# Fitting a minibinder to the strand edge and helices of outer membrane porin F

An exposed β-strand offers backbone hydrogen bonds, while the nonpolar side chains beside it offer a surface to bury, and a binder at such a site has to accommodate both. This was the problem posed by outer membrane porin F from an unclassified Bacteroidota bacterium, whose sequence here may represent a single domain. All structures and effects were computed, and none came from a binding measurement.

Target sequence: MKPESQMTLQQIIKLMNDYPTLQVEISGHTDTDGRDDYNQKLSETRAKSVVDYLISKGIAKTRLTYKGYGETKPIHPNTTAEGKAKNRRIEFRINSK

Starting 72-residue minibinder: DNTWTVTISVDDKGKVNITIKRKGSSKLAEIVEKLGYLLFKLLLDFNGLEFTPSVEKDFKREMRKAMRKALQ

Structure prediction before any mutation:
């Protein structure tokens, strides 16, 4: 993981500490290039790496969820480069009480 | 409860797309922008892309557009 990404992760930690009721779900998605089992693992591993880092730094695990969906949730056609690029995405869902 | 869902993509040329869906009040808007920016920087790293002034400018334009829609 690049040093810049560790600094970015530390800023996410500060944000979640500043807003202690914040809950975050992070989801990864791919296009259909490559094998579906590879894409499932890739999307899950990317989302998991973020969540695991935050937990390791003291964010309560009940405030965080990760999912990897691989290629199974397209939002655009996988028949064009533009559509594939939009399917290669990160989603996050947040709420706060 | 207030629930925001944000989708961020970037292509291999650095073109950004952002979609925001909001349920509930607008009180989380600033948090959404801050977290979105930080997760976008991680997405660039995952994709092997550089964080350049041009990519940052495109992100900010797309975030403003998506946020305006979410706040209507």
């Amino acid at each position: 993981m690049k040093p810049e990404s560790q600094m970015t992760l530390q800023q996410i930690i500060k944000l979640m500490n500043d807003y202690p009721t914040l809950q975050v779900e992070i989801s990864g998605h791919t296009d259909t290039d490559g094998r579906d089992d590879y894409n499932q693992k890739l999307s899950e591993t990317r989302a998991k790496s973020v969540v695991d880092y935050l937990i390791s730094k003291g964010i309560a695990k009940t405030r965080l969820t990760y999912k990897g969906y691989g290629e199974t949730k397209p939002i655009h056609p996988n028949t064009t480069a533009e559509g594939k690029a939009k399917n290669r995405r990160i989603e996050f869902r947040i709420n706060s009480k | 409860d207030n629930t925001w869902t944000v989708t961020i993509s970037v292509d291999d040329k650095g073109k950004v797309n952002i979609t925001i869906k909001r349920k509930g009040s607008s009180k989380l808007a600033e948090i959404v922008e801050k977290l979105g920016y930080l997760l976008f920087k991680l997405l660039l790293d995952f994709n092997g892309l550089e964080f350049t002034p041009s990519v940052e400018k495109d992100f900010k334009r797309e975030m403003r557009k998506a946020m305006r829609k979410a706040l209507q």

The binder's first strand paired with the target strand spanning I90 to I94, and its helix lay against that strand and the neighbouring target helices. Each candidate was made from the best design so far, the current lead, and compared with it.

## 1. Positions 35 and 43

The first candidate changed L to E at position 35 and L to I at position 43, both in the binder's helix. L35 had packed against target I12, L15, V24 and F92, and L43 against target I90. Predicted binding was essentially unchanged, so the starting design remained the current lead.

E35 touched target L15, V24 and I94, while I43 reached I26, V50, I90 and F92. Burying a carboxylate is usually costly, and the broader packing of I43 may have compensated.

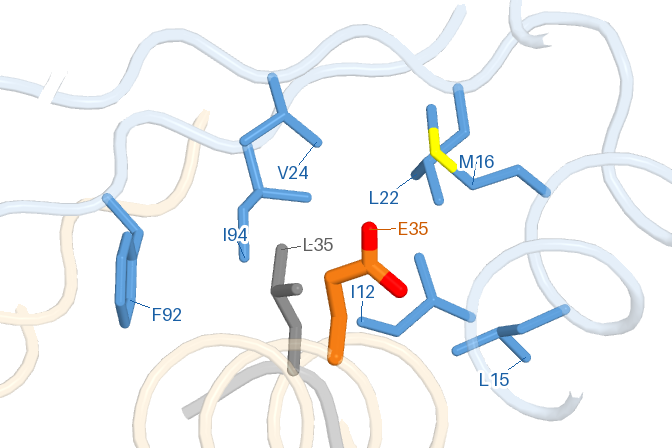
L to E at position 35 near target I12, L15, V24, F92 and I94, with the old side chain gray, the new one orange and target residues blue. The close-ups each come from a single predicted structure, whose polar contacts are dashed; the description keeps to bonds found in a majority of the models.

## 2. Positions 7 and 45

Next came T to V at strand position 7 and D to R at helix position 45. T7 had touched target R89 and hydrogen-bonded to E91; D45 had formed a salt bridge with target K2 and a hydrogen bond with S5. The pair made no appreciable difference to predicted binding and was dropped.

V7 packed against R89 and E91, and R45 bridged to target E4. With both charges available nearby, one ion pair apparently substituted for another.

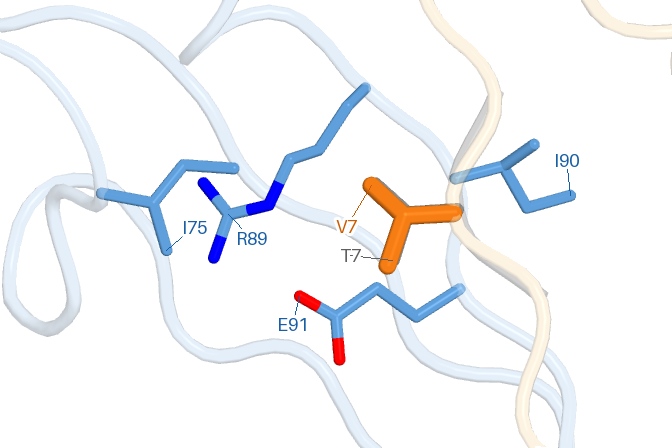
T to V at position 7 beside target I75, R89, I90 and E91.

## 3. Positions 32 and 43

Two helix swaps were combined, V to I at position 32 and L to E at position 43. The old residues had rested on target I94 and I90, respectively. This candidate was predicted to weaken binding and was rejected.

Both new residues kept those partners. An unpaired charge against nonpolar I90 was a plausible cause, although the extra bulk of I32 could also have contributed.

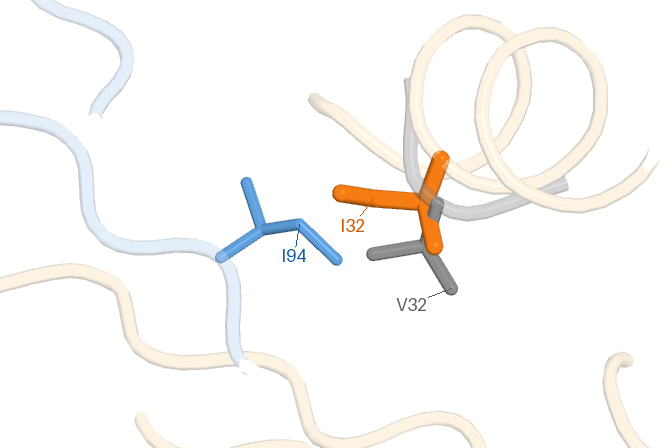
V to I at position 32 next to target I94.

## 4. Positions 3 and 35

This candidate carried T to S at strand position 3, which had touched target R93, and L to I at position 35, in the patch around target I12 and F92. Binding was predicted to stay about level, and neither swap was kept.

S3 hydrogen-bonded to target R93 and N95. The β-branched I35 retained I12 and F92 but lost L15 and V24, so polar gains may have balanced reduced packing.

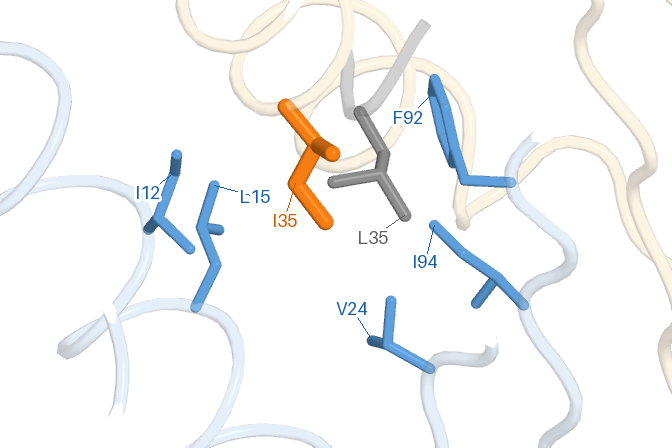
L to I at position 35 among target I12, L15, V24, F92 and I94.

## 5. Position 42

A single helix swap, L to F at position 42, replaced a residue that had packed against target S5, T8, L9 and V50. The prediction showed little change in binding, leaving the current lead in place.

The ring lost S5 but added target M1, I12, Y53 and L54. Elsewhere, binder L28 and K34 lost contacts, which may explain why the wider reach brought no gain.

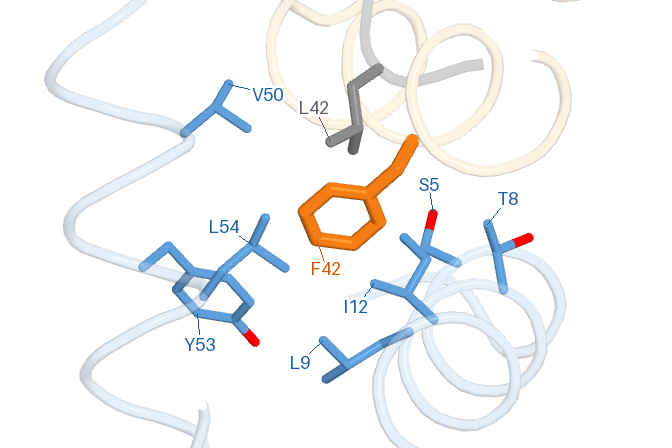
L to F at position 42 near target L9, I12, V50, Y53 and L54, with the old binder superposed on the new pose.

## 6. Positions 4 and 31

The swaps were W to M at strand position 4 and I to Y at helix position 31. W4 had paired through its backbone with target I94, and I31 had touched target Y19 and L22. Predicted binding held steady, and neither was adopted.

The contacts persisted. Position 4 bonded through main-chain atoms, which methionine could supply equally well.

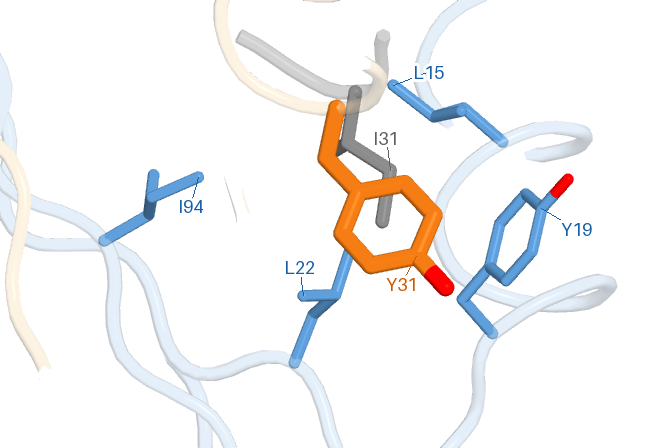
I to Y at position 31 near target L15, Y19, L22 and I94.

## 7. Position 6

The strand received V to A at position 6. V6 had both paired with the backbone of target F92 and packed against that residue. The swap was predicted to strengthen binding, and this candidate became the current lead.

A6 kept both interactions. In addition, binder I31 reached target I94, binder V32 reached F92, and binder N47 hydrogen-bonded to target R46. Removing two methyl groups probably let the helix settle closer to the target strand.

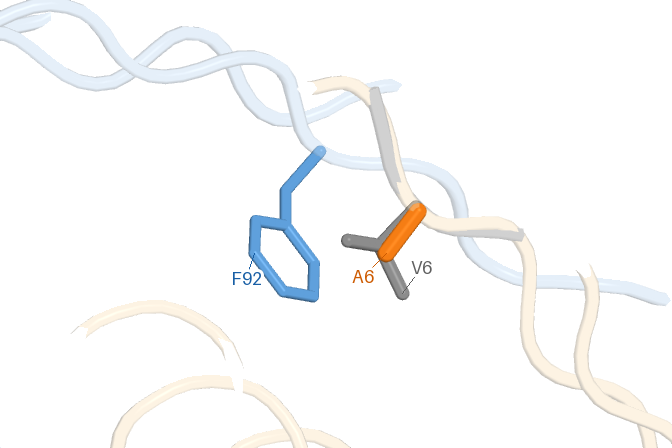
V to A at position 6 against target F92.

## 8. Position 17

In the binder's second strand, N to D at position 17 altered a residue that had touched target K86. No real change in binding was predicted, and N17 stayed.

D17 formed a salt bridge with K86. Such pairs often yield little when water competes for both charges, as may have happened here.

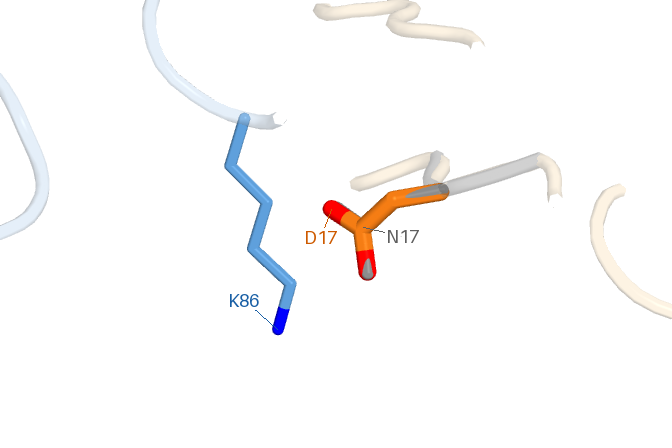
N to D at position 17 beside target K86.

## 9. Positions 32 and 35

This candidate joined V to Q at position 32 with L to E at position 35. V32 had covered target F92 and I94, next to the nonpolar patch under L35. Together they were predicted to weaken binding severely, and both were discarded.

The complex could not be modelled reliably, so no new contacts could be assigned. E35 had been tolerated in candidate 1, with a different companion swap and before A6 was introduced. Two polar residues on neighbouring helix turns were probably more than this surface could accept.

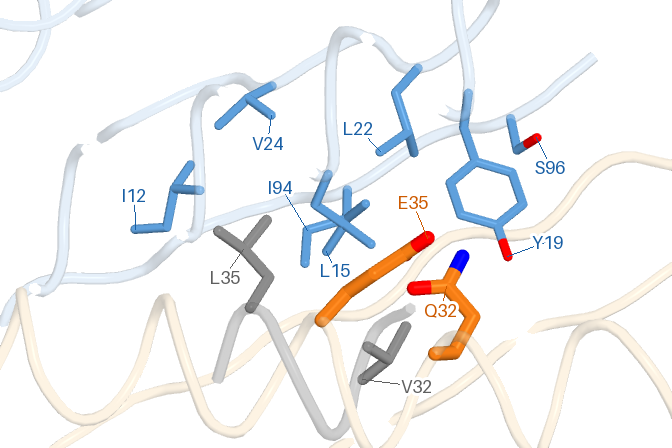
L to E at position 35 and V to Q at position 32, with target I12, L15, V24 and I94.

## 10. Positions 27 and 36

K to E at loop position 27 accompanied G to S at helix position 36. The old residues had only grazed target K97 and F92, respectively. Predicted binding remained comparable, as judged against the current lead, which was retained.

E27 found no lasting partner despite the nearby lysine. S36 packed against F92, suggesting room for a small side chain but no need for one.

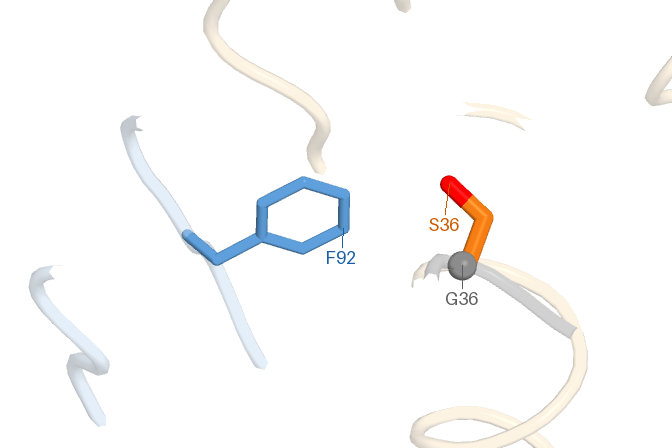
G to S at position 36 near target F92.

## 11. Position 31

The swap of I to L at position 31 reshaped a side chain that had contacted target Y19, L22 and I94. It was predicted to be neutral for binding and was not carried forward.

L31 exchanged I94 for target L15. Together with the earlier tyrosine, this suggested that the position accepted several hydrophobic shapes.

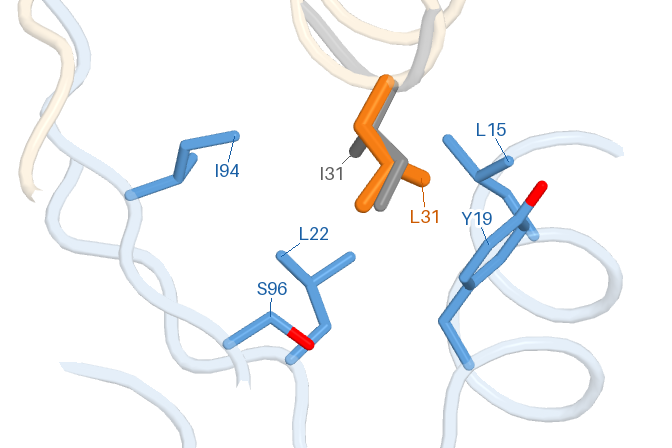
I to L at position 31 among target L15, Y19, L22 and I94.

## 12. Position 12

In a binder loop, D to I at position 12 replaced the salt-bridge partner of target R88. Weaker binding was predicted, so D12 was kept.

I12 of the binder made no persistent target contact. Loss of the ion pair was the likely cause, although isoleucine may also have suited the loop poorly.

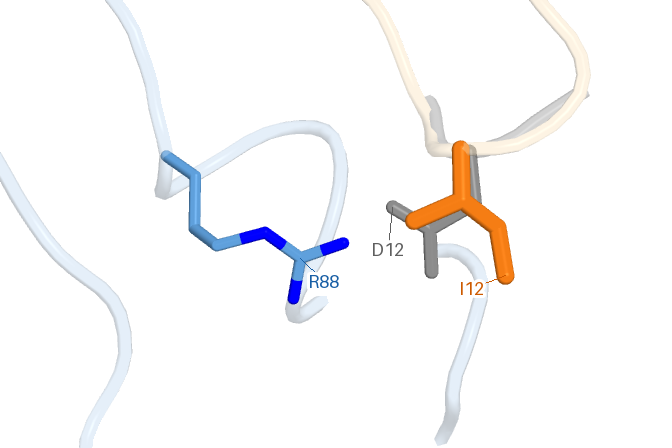
D to I at position 12 near target R88.

## 13. Positions 7 and 17

Here T to I at position 7 was paired with N to D at position 17. T7 had engaged target R89 and E91, and N17 target K86. The combination left predicted binding much the same and was set aside.

D17 again bridged to K86, while I7 packed against R89 and E91. As with valine, the hydroxyl's hydrogen bond appeared dispensable.

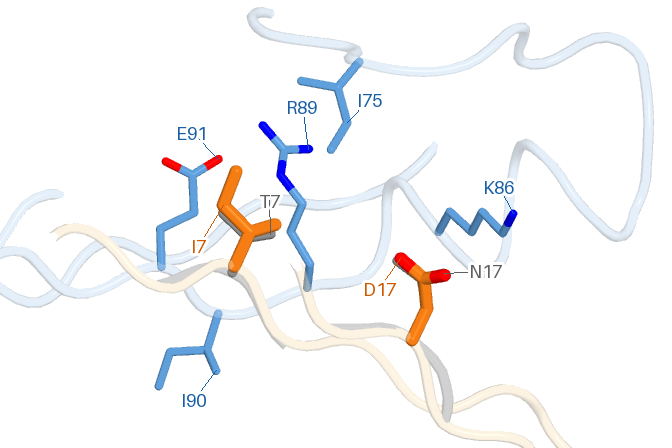
T to I at position 7 and N to D at position 17, with target K86, R89 and E91.

## 14. Positions 3 and 4

Adjacent strand residues were changed, T to I at position 3 and W to D at position 4. They had contacted target R93 and the backbone of I94, respectively. A large loss of binding was predicted, and the current lead stood.

Both new residues made only glancing contact, and the strand slipped by two residues: binder A6 now paired with target I94, and binder I8 with F92. Aspartate's low strand propensity may have loosened the pairing, but neither swap was tested alone.

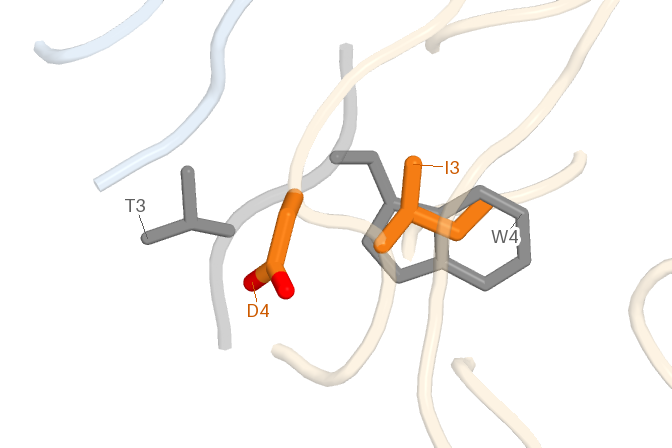
T to I at position 3 and W to D at position 4, with the old binder superposed on the new pose and no target residue near enough to draw.

## 15. Positions 43 and 46

The helix received L to H at position 43 and F to W at position 46. L43 had touched target I90; F46 had packed against target R46 and V50 and hydrogen-bonded through its backbone to R46. The pair was predicted to strengthen binding, and both swaps joined A6 in the current lead.

H43 packed against target R89 and I90 and hydrogen-bonded to the backbone of R88. W46 kept the old contacts and extended to I90. Unlike the earlier glutamate, histidine found a polar partner, while the indole likely filled more space. Their separate contributions were unresolved.

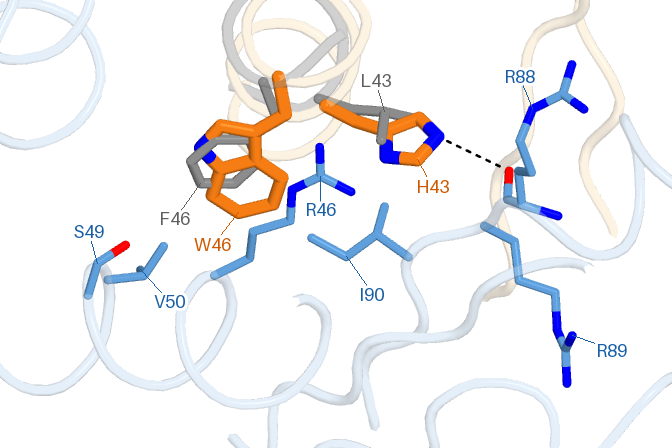
F to W at position 46 and L to H at position 43, with target R46, V50, R88, R89 and I90.

## 16. Position 46

The next swap was W to L at position 46, where the indole had spanned target R46, V50 and I90. It was predicted to weaken binding, and tryptophan was retained.

L46 contacted only R46, and binder H43 lost its hydrogen bond to target R88. The large ring therefore seemed both to cover the nonpolar surface and to help position its neighbour.

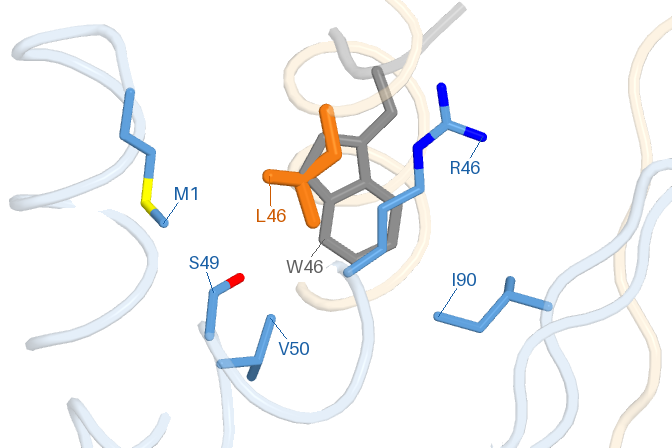
W to L at position 46 near target R46, S49, V50 and I90.

## 17. Positions 6 and 46

A to V at position 6 and W to F at position 46 restored two starting residues while leaving H43. A6 had lain against target F92, and W46 against target R46, V50 and I90. Predicted binding weakened, so the candidate was rejected.

V6 kept its contacts, but F46 fell short of I90, and binder I31 and V32 lost the packing gained in candidate 7. This fitted the earlier interpretations without showing which reversal mattered more.

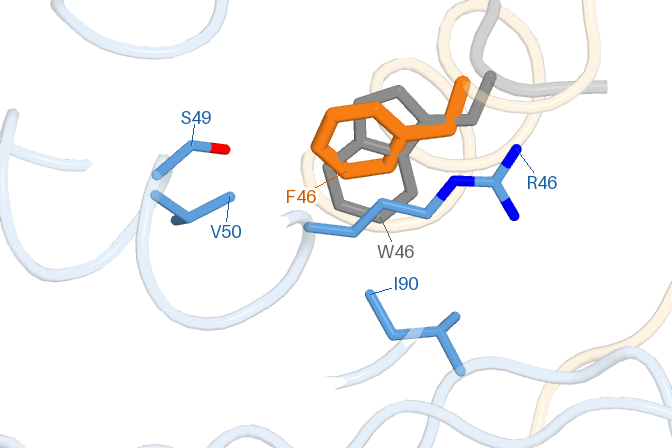
W to F at position 46 near target R46, S49, V50 and I90.

## 18. Position 28

In the helix, L to S at position 28 shortened a residue that had packed against target I94 and N95. Binding was predicted to be nearly unaffected, and the current lead was kept.

S28 only brushed target I94 and S96, while binder W4 gained packing against I94, perhaps making up the difference.

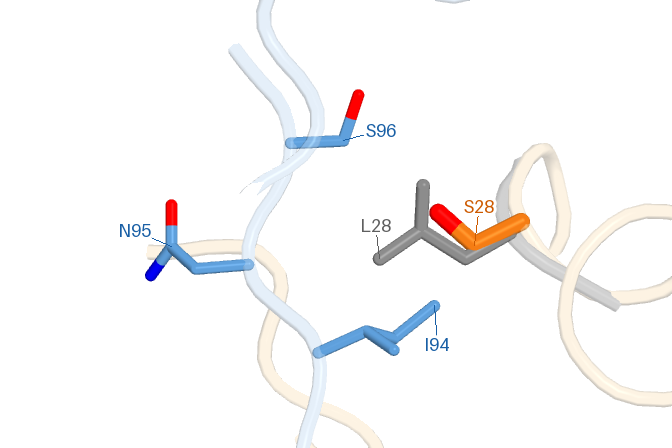
L to S at position 28 near target I94, N95 and S96.

## The resulting design

The best design overall was candidate 15, carrying A6, H43 and W46. It was predicted to bind more strongly than the starting design, with a confidently modelled interface.

Final sequence: DNTWTATISVDDKGKVNITIKRKGSSKLAEIVEKLGYLLFKLHLDWNGLEFTPSVEKDFKREMRKAMRKALQ

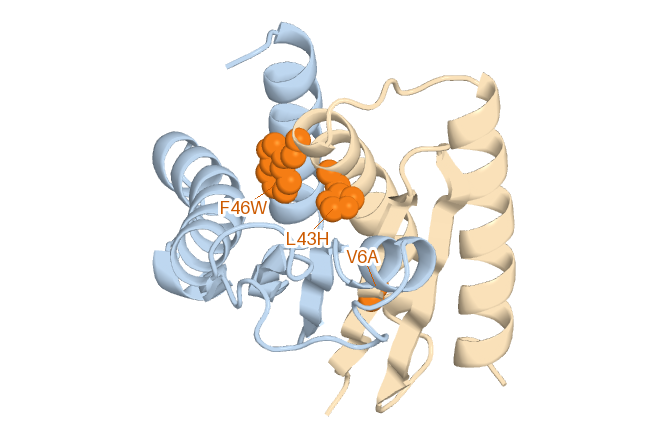
The final complex, with the target pale blue, the binder pale orange and the side chains changed from the start as orange spheres.

## What the predictions favored at this site

The modelled interface rested on backbone pairing of binder positions 4, 6 and 8 with target I94, F92 and I90. Alanine was favored over valine at position 6, apparently making room for the helix.

Along that helix, binder positions 31, 32, 35, 38, 39 and 42 supplied hydrophobic packing against a surface including target I12, L15, F92 and I94. Position 46 favored a large aromatic side chain reaching target V50 and I90, in the best design accompanied by H43 bonded to the backbone of target R88. Position 12 favored aspartate opposite R88, whereas adding or exchanging salt bridges at positions 17 and 45 brought no predicted gain. Positions 7, 28 and 31 tolerated variation.

The predictions argued against removing D12, shrinking W46, making positions 32 and 35 polar together, combining I32 with E43, and introducing I3 with D4 into the paired strand.